The target is a nucleoside-diphosphate-sugar epimerase. Its binding site combines an exposed β-strand edge, neighboring helices and loops bearing aromatic residues. The starting design, a 67-residue minibinder, pairs its first strand with that edge and lays a helix alongside.

Target sequence: MTTEQDAPSAASPRIASEEAAAAAASRGVRAIVIRLPPSVHGDGDHGFVPLLIGIARAKGLSVYAGEGGNLWAAVHRLDAARLYRLALEKGKAGIRYHGVAEEGVRFREIAEVISRRLNVPVVSKSPEEAAVHFGWIAYFAAMDNLASSKRTREELGWKGADIDRPVYFGG

Starting binder: PPRVEVVLIVDWDDFGDATLYSAYVYVDGRVELVRLIEFPPSPASRAALARHLSIERELFRLLREDR

The predicted pose of the binder on its target:
């Protein structure tokens, strides 16, 4: 499980943004990092969840690889917006916060919600077949991301809303 | 002269090769957006940016409601 205290991996592509924040903080700027989970959802979202929905709609089925046990941390976009505001108002220079309301949702559950919303079948595929189905987002669809927001909740008083399992809706 | 300056860096946990910055600056009690975006264009970086902009629009809605 990834926590706010865990530094970014030197091999991670995201390290440049977090290094820039740390450099700004060392110069006296109140620089704050918010890490967002793979699943950001809700009406008006245009990120990865709408892409999953678009693929499922276009191909007529919702897919997960193997048993679909890989985890996506999740947050509703409105809850993330409240976190952005709290961070601006009360965030401490050089501190990392996690915009994570649900620490790990099984990807199969996401695929099942998409199946119900679009009224298309949900199907397990081999990792190789799933990669063909997802195309360029296959890496993200197979990602395993378990993250904690304990510091964020405690330090900012952020109350991530309960994720209603049917709320994986997109525009 | 320095103002309270906040740089809200939205990071992509394990998402790829993009760096996304949004900088927010207090000017006379108002939050103003100054955005610095450095990334190679890719489908992944476009998706991450779209996600961030969706949240940011709601942030500014919340900030207006409190004025």

All structures and binding effects are computed by a model rather than measured. Each mutant is built on the baseline, the best design so far, and its replacements are kept only if predicted binding improves.

## Mutant 1: V4L

Binder loop residue Val4 has no steady target contact. Introducing V4L decreases predicted affinity. Leu4 reaches target Val29, but the binder helix loses hydrogen bonds to target Pro37 and Arg77, which may outweigh that gain.

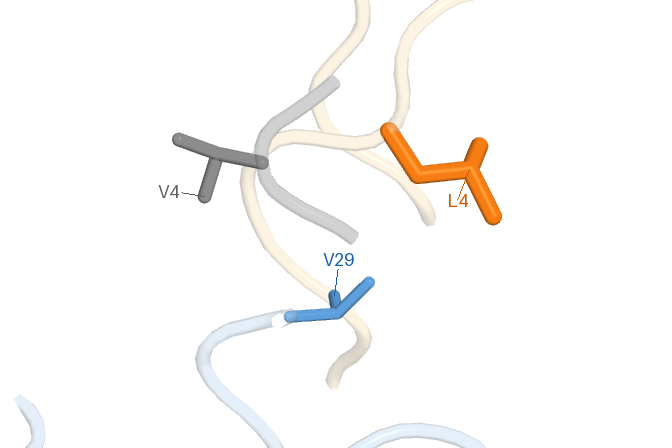
V4L near target Val29, with the old binder laid onto the new pose (old side chain gray, new orange, target blue). Each close-up shows one of several predicted models, with close polar atoms joined by dashes; only those that persist from model to model count as bonds in the text.

## Mutant 2: V6L

Val6, in the binder's first strand, rests against target Arg30 and Leu88. The V6L mutant is predicted to bind less tightly than the baseline. Leu6 touches target Ile32 and Leu88, while binder Glu5 loses its backbone bond to Arg30, suggesting that extra bulk disturbs strand pairing.

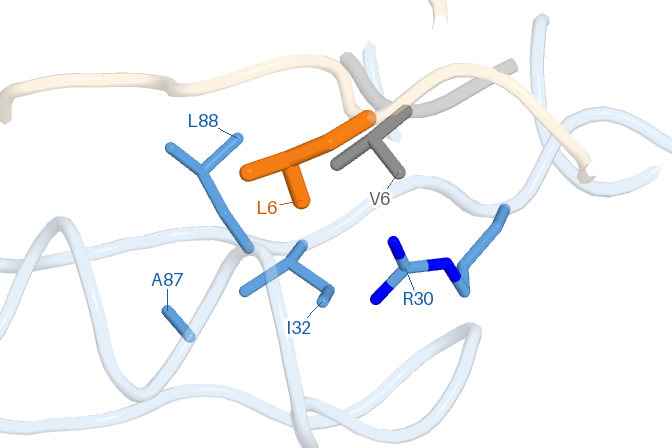
V6L beside target Arg30, Ile32 and Leu88.

## Mutant 3: D14Q, F15V, Y24W

Binder loop residue Asp14 touches target Met143, and its neighbor Phe15 nestles among target Pro37, Pro38, Phe48, Phe140 and Met143. Binder Tyr24, in the second strand, meets target Leu88. With D14Q, F15V and Y24W, the binder is expected to engage less tightly. Val15 retains only Phe140, and the other two merely graze the target. Lost aromatic packing is a plausible contributor.

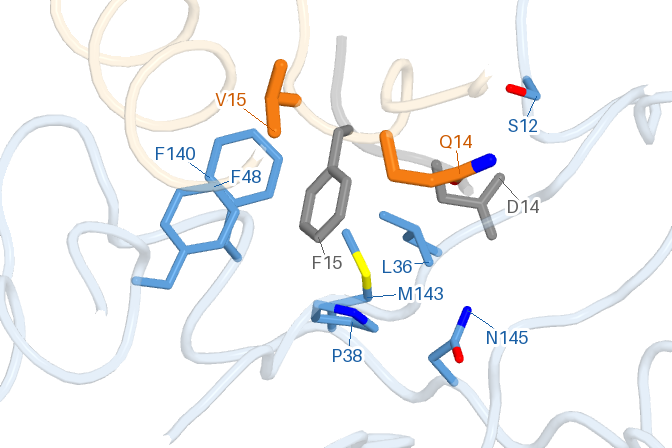
D14Q and F15V near target Phe48, Phe140 and Met143.

## Mutant 4: V7I, D14E, S54L

Binder strand residue Val7 touches target Val29, Asp14 touches target Met143, and helix residue Ser54 hydrogen-bonds to target Gly44 and Arg77. With V7I, D14E and S54L, predicted binding roughly holds, and the baseline stays. Ile7 preserves strand pairing, Glu14 disengages, and Leu54 lies against Arg77, perhaps offsetting its lost hydrogen bonds.

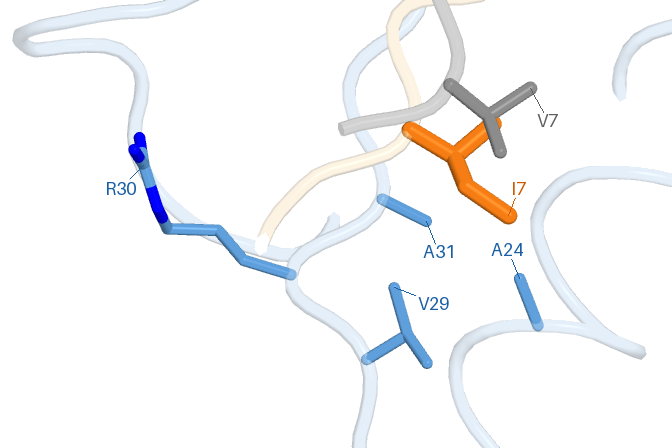
V7I beside target Ala24, Val29 and Arg30.

## Mutant 5: I9F, S54A, I55F

Binder strand residue Ile9 fits against target Ser17, Ala21 and Val33. On the binder helix, Ser54 bonds to target Gly44 and Arg77, and Ile55 fills a pocket including target Leu36, Ala80, Ala81 and Tyr84. Introducing I9F, S54A and I55F sharply decreases predicted affinity. No reliable pose emerges, possibly because the rings overfill spaces suited to isoleucine.

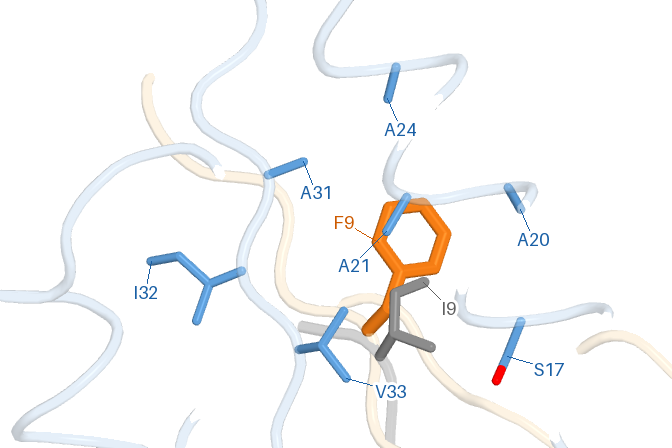
I9F among target Ser17, Ala21 and Val33.

## Mutant 6: E5W, R51F, L62W

Binder Glu5 pairs with the backbone of target Arg30. On the binder helix, Arg51 contacts target Leu36, Pro37 and Val40, and Leu62 meets target Ala81 and Arg82. The E5W, R51F, L62W mutant is predicted to bind far less tightly. Its placement is uncertain, so crowding by the aromatic side chains is only a conjecture.

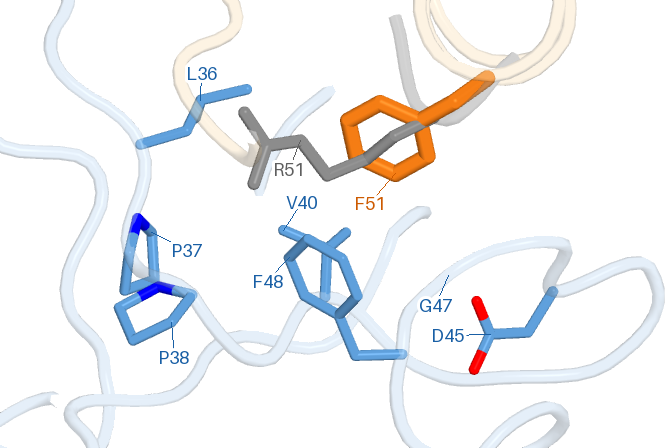
R51F near target Leu36, Pro37 and Val40.

## Mutant 7: F15Y

Binder Phe15 occupies the nonpolar patch around target Phe48 and Phe140. The binder bearing F15Y is expected to engage less tightly than the baseline. Tyr15 keeps both aromatic partners but loses target Pro37, Pro38 and Met143. The added hydroxyl probably fits poorly in these hydrophobic surroundings.

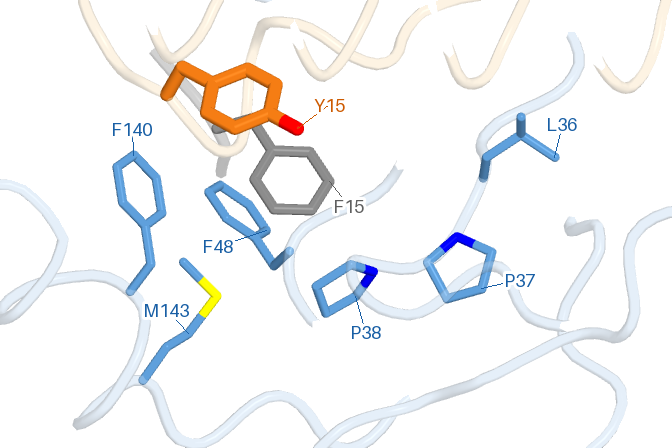
F15Y among target Pro37, Phe48 and Phe140.

## Mutant 8: I55V

Binder Ile55 touches target Leu36, Val40, Arg77, Ala80, Ala81 and Tyr84. With I55V, modelled binding is about the same, and isoleucine stays. Val55 no longer reaches Leu36 or Val40, but its branched side chain apparently covers enough of the target helix.

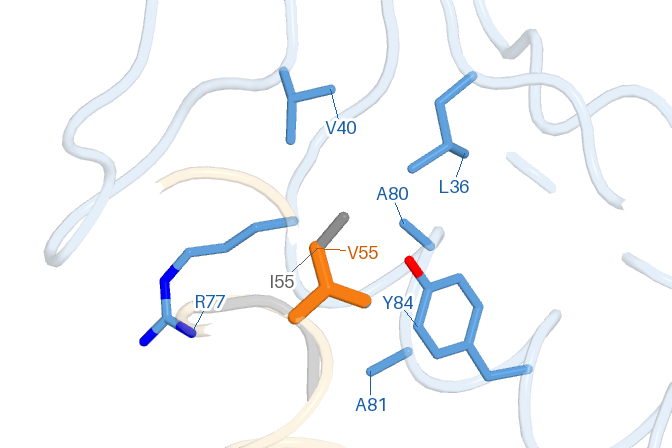
I55V among target Leu36, Ala80 and Tyr84.

## Mutant 9: R51H

Binder Arg51 lies along target Leu36 and Val40 and hydrogen-bonds to the Pro37 backbone. Introducing R51H leaves predicted affinity essentially unchanged, so it is not kept. His51 bonds instead to the backbones of target Val40 and Gly47, suggesting that this loop accepts different polar partners.

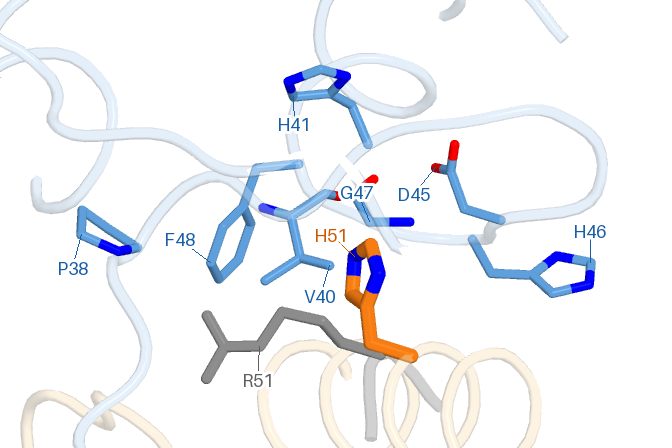
R51H beside target Val40, Asp45 and Gly47.

## Mutant 10: T19V

Thr19, in the binder's second strand, touches target Ser17. The T19V mutant is predicted to bind more tightly and becomes the baseline. Val19 still touches Ser17, with a methyl in place of the hydroxyl, and binder Glu5 gains a salt bridge to target Arg30. The first strand also slips by one residue, so binder Val6 and Leu8 take over the pairing roles of Val7 and Ile9. The local contact alone does not explain the gain.

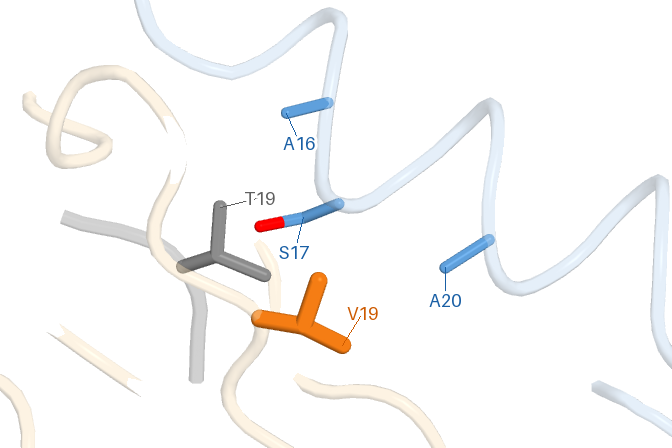
T19V near target Ala16, Ser17 and Ala20.

## Mutant 11: L8F, D11A, E58M

Binder Leu8 now faces target Ser17 and Ala21, Asp11 brushes target Arg14 and Leu36, and helix residue Glu58 forms a salt bridge with target Arg77. The binder bearing L8F, D11A and E58M is expected to engage far less tightly. It has no dependable pose, and both strand crowding and the removed salt bridge could contribute.

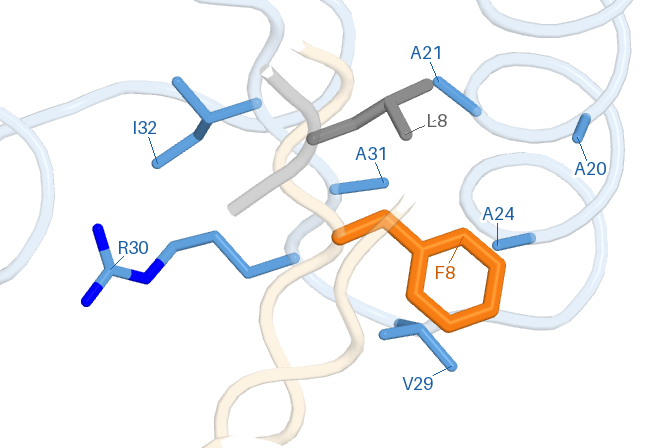
L8F laid onto the earlier design's pose, near target Ala21 and Ile32.

## Mutant 12: S54N, L59W, D66E

Along the binder helix, Ser54 bonds to target Gly44 and Arg77, Leu59 touches target Tyr84 and Arg85, and Asp66 pairs with the charge of that Arg85. With S54N, L59W and D66E, predicted binding worsens greatly. The complex cannot be modelled confidently, though tryptophan may be too large to fit between the helices.

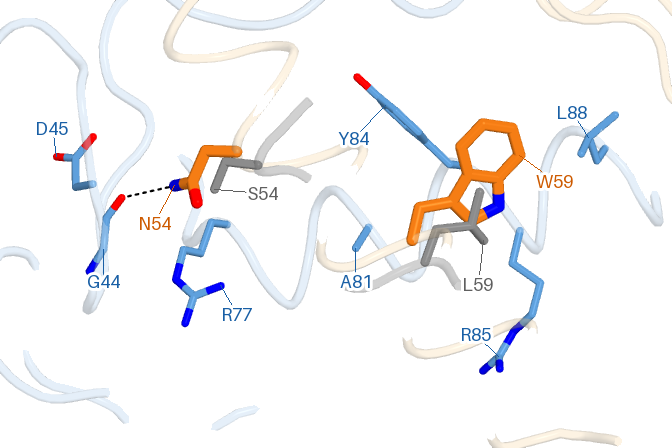
L59W and S54N near target Gly44, Arg77, Tyr84 and Arg85.

## Mutant 13: I9T, V31Q, A47M

Binder Ile9 now contacts target Ile34, Leu36 and Tyr84. Binder Val31, in the third strand, grazes target Leu88, and helix residue Ala47 meets target Phe48. Introducing I9T, V31Q and A47M greatly decreases predicted affinity. Met47 adds target Gly47, Leu51 and Trp136, but Thr9 loses Leu36 and Gln31 makes no lasting contact. Placing polar threonine against a hydrophobic surface may be the main cost.

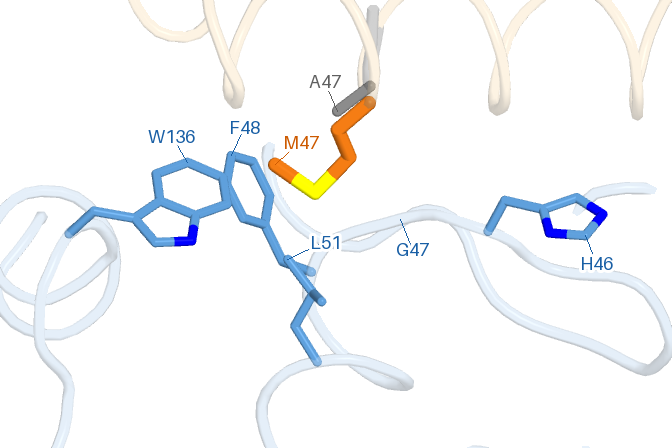
A47M among target Phe48, Leu51 and Trp136.

## Mutant 14: R3V, V6S, A50M

Binder loop residue Arg3 sits near the like-charged target Arg30, Val6 touches target Val29 while pairing with the strand edge, and helix residue Ala50 meets target His46. The R3V, V6S, A50M mutant is predicted to bind far less tightly. No trustworthy pose is available to explain this, although serine's lower strand propensity could weaken pairing.

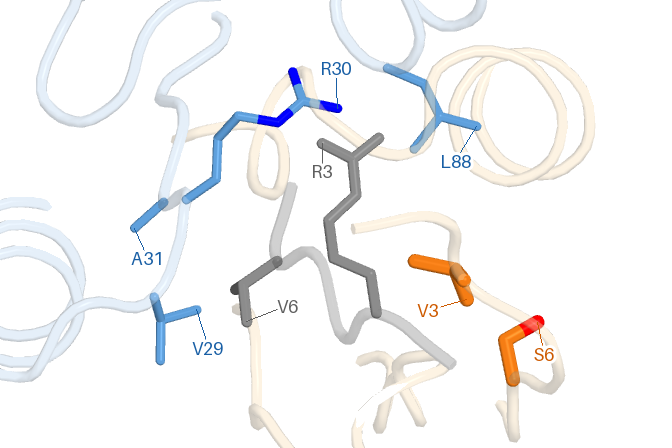
V6S and R3V laid onto the earlier design's pose, near target Val29 and Arg30.

## Mutant 15: I55A

Binder Ile55 is seated against target Leu36, Ala80, Ala81 and Tyr84. The binder bearing I55A is expected to engage far less tightly. It no longer adopts a well-defined pose. Since valine was tolerated on the earlier baseline, alanine probably falls below the hydrophobic volume this pocket needs.

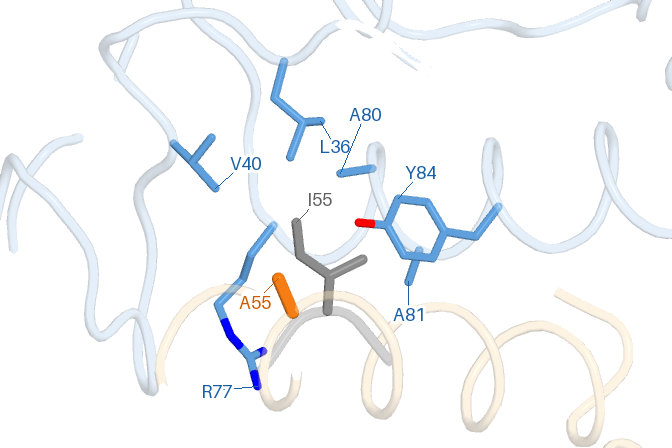
I55A laid onto the earlier design's pose, among target Leu36, Ala80 and Tyr84.

## Mutant 16: F15L

In this baseline, binder Phe15 only skims target Phe140. With F15L, computed binding worsens. Leu15 finds no steady partner, and binder Val6 loses its backbone bonds to target Arg30 and Ile32. Phenylalanine may help seat the binder, although its light contact does not fully explain the result.

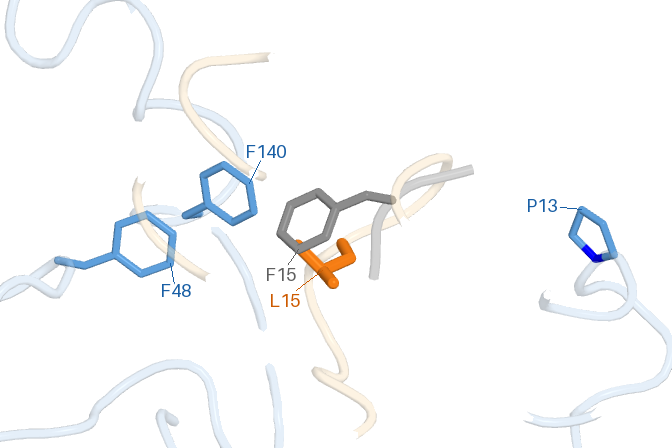
F15L near target Pro13, Phe48 and Phe140.

## Mutant 17: V6A, R51Q

Binder Val6 touches target Val29 and pairs with Arg30 and Ile32, while binder Arg51 contacts target Leu36, Pro37, Val40 and Phe48. Introducing V6A and R51Q increases predicted affinity, and both are carried forward. Ala6 rests on target Arg30, and Gln51 on target Val40 and Gly47. The pose shifts, restoring the backbone bond from binder Val7 to Arg30 and breaking the Glu5 salt bridge. Smaller side chains may let the binder settle better, but neither replacement is tested alone.

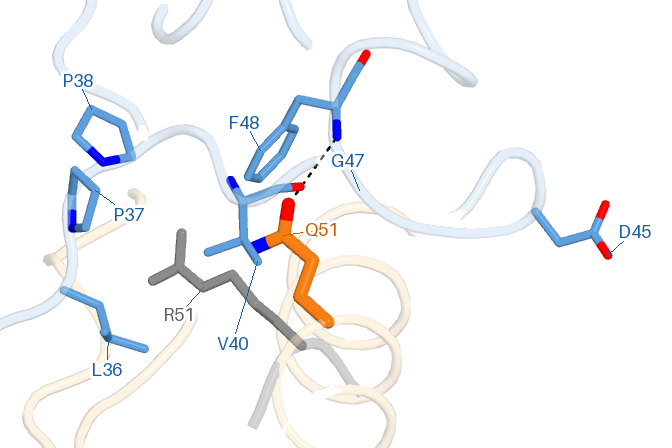
R51Q beside target Val40, Gly47 and Phe48.

## Mutant 18: V7K, V31P, A47I

Binder Val7 touches target Ala24 and Val29, Val31 meets target Leu88, and Ala47 meets target Phe48. The V7K, V31P, A47I mutant is predicted to bind more tightly and becomes the baseline. Lys7 preserves backbone pairing despite the nearby positive charge of target Arg27, and Pro31 keeps Leu88. Ile47 spans target Gly47, Phe48, Leu51 and Trp136, while binder Asp11 gains a salt bridge to target Arg96. Fuller packing at position 47 may help, although the same contacts did not rescue the mutant containing A47M.

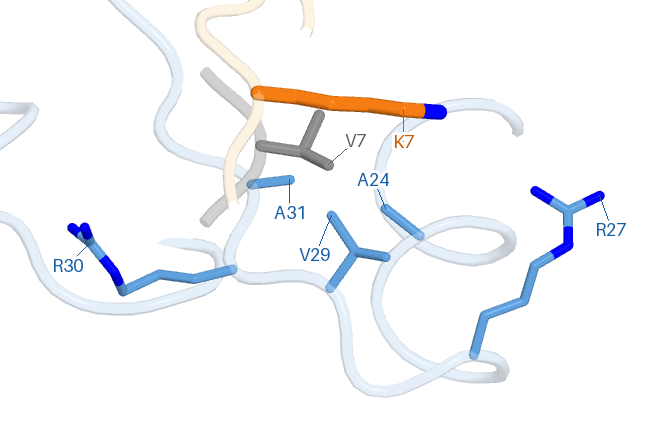
V7K near target Arg27, Val29 and Ala31.

## The resulting design

The best design carries V6A, V7K, T19V, V31P, A47I and R51Q. It has a confidently modelled interface and is predicted to bind far better than the starting binder.

Final binder: PPRVEAKLIVDWDDFGDAVLYSAYVYVDGRPELVRLIEFPPSPASRIALAQHLSIERELFRLLREDR

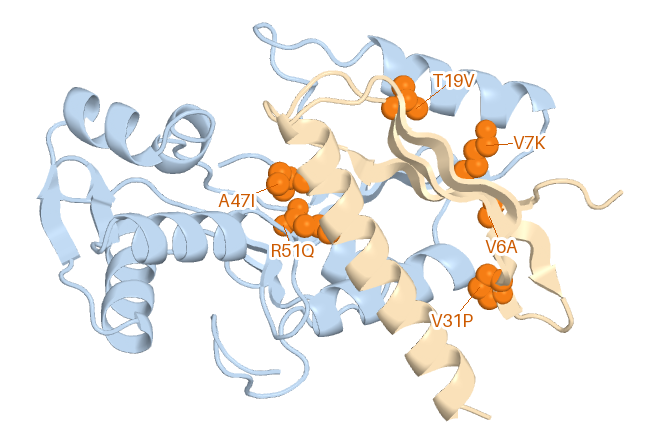
The final complex, with the target pale blue, the binder pale orange and replaced side chains as orange spheres.

## What the predictions favor

The predictions favor a binder strand whose positions 5, 7, 9 and 11 pair with the target backbone from Arg30 to Leu36, supported by hydrophobic binder Leu8 and Ile9. Binder position 6 accommodates alanine or valine, whereas leucine is disfavored. Valine is preferred over threonine at 19, and phenylalanine over tyrosine or leucine at 15.

On the binder helix, position 55 favors a branched hydrophobic side chain, isoleucine or valine, and position 51 accepts polar arginine, histidine or glutamine. The best design also places Ile47 against target Phe48 and Trp136, and acidic Glu58 and Asp66 opposite target Arg77 and Arg85.

The predictions argue against alanine at 55. They also discourage large aromatics at binder positions 8, 9, 51, 55, 59 and 62, and small polar residues at 6 and 9, although that evidence comes only from combined replacements.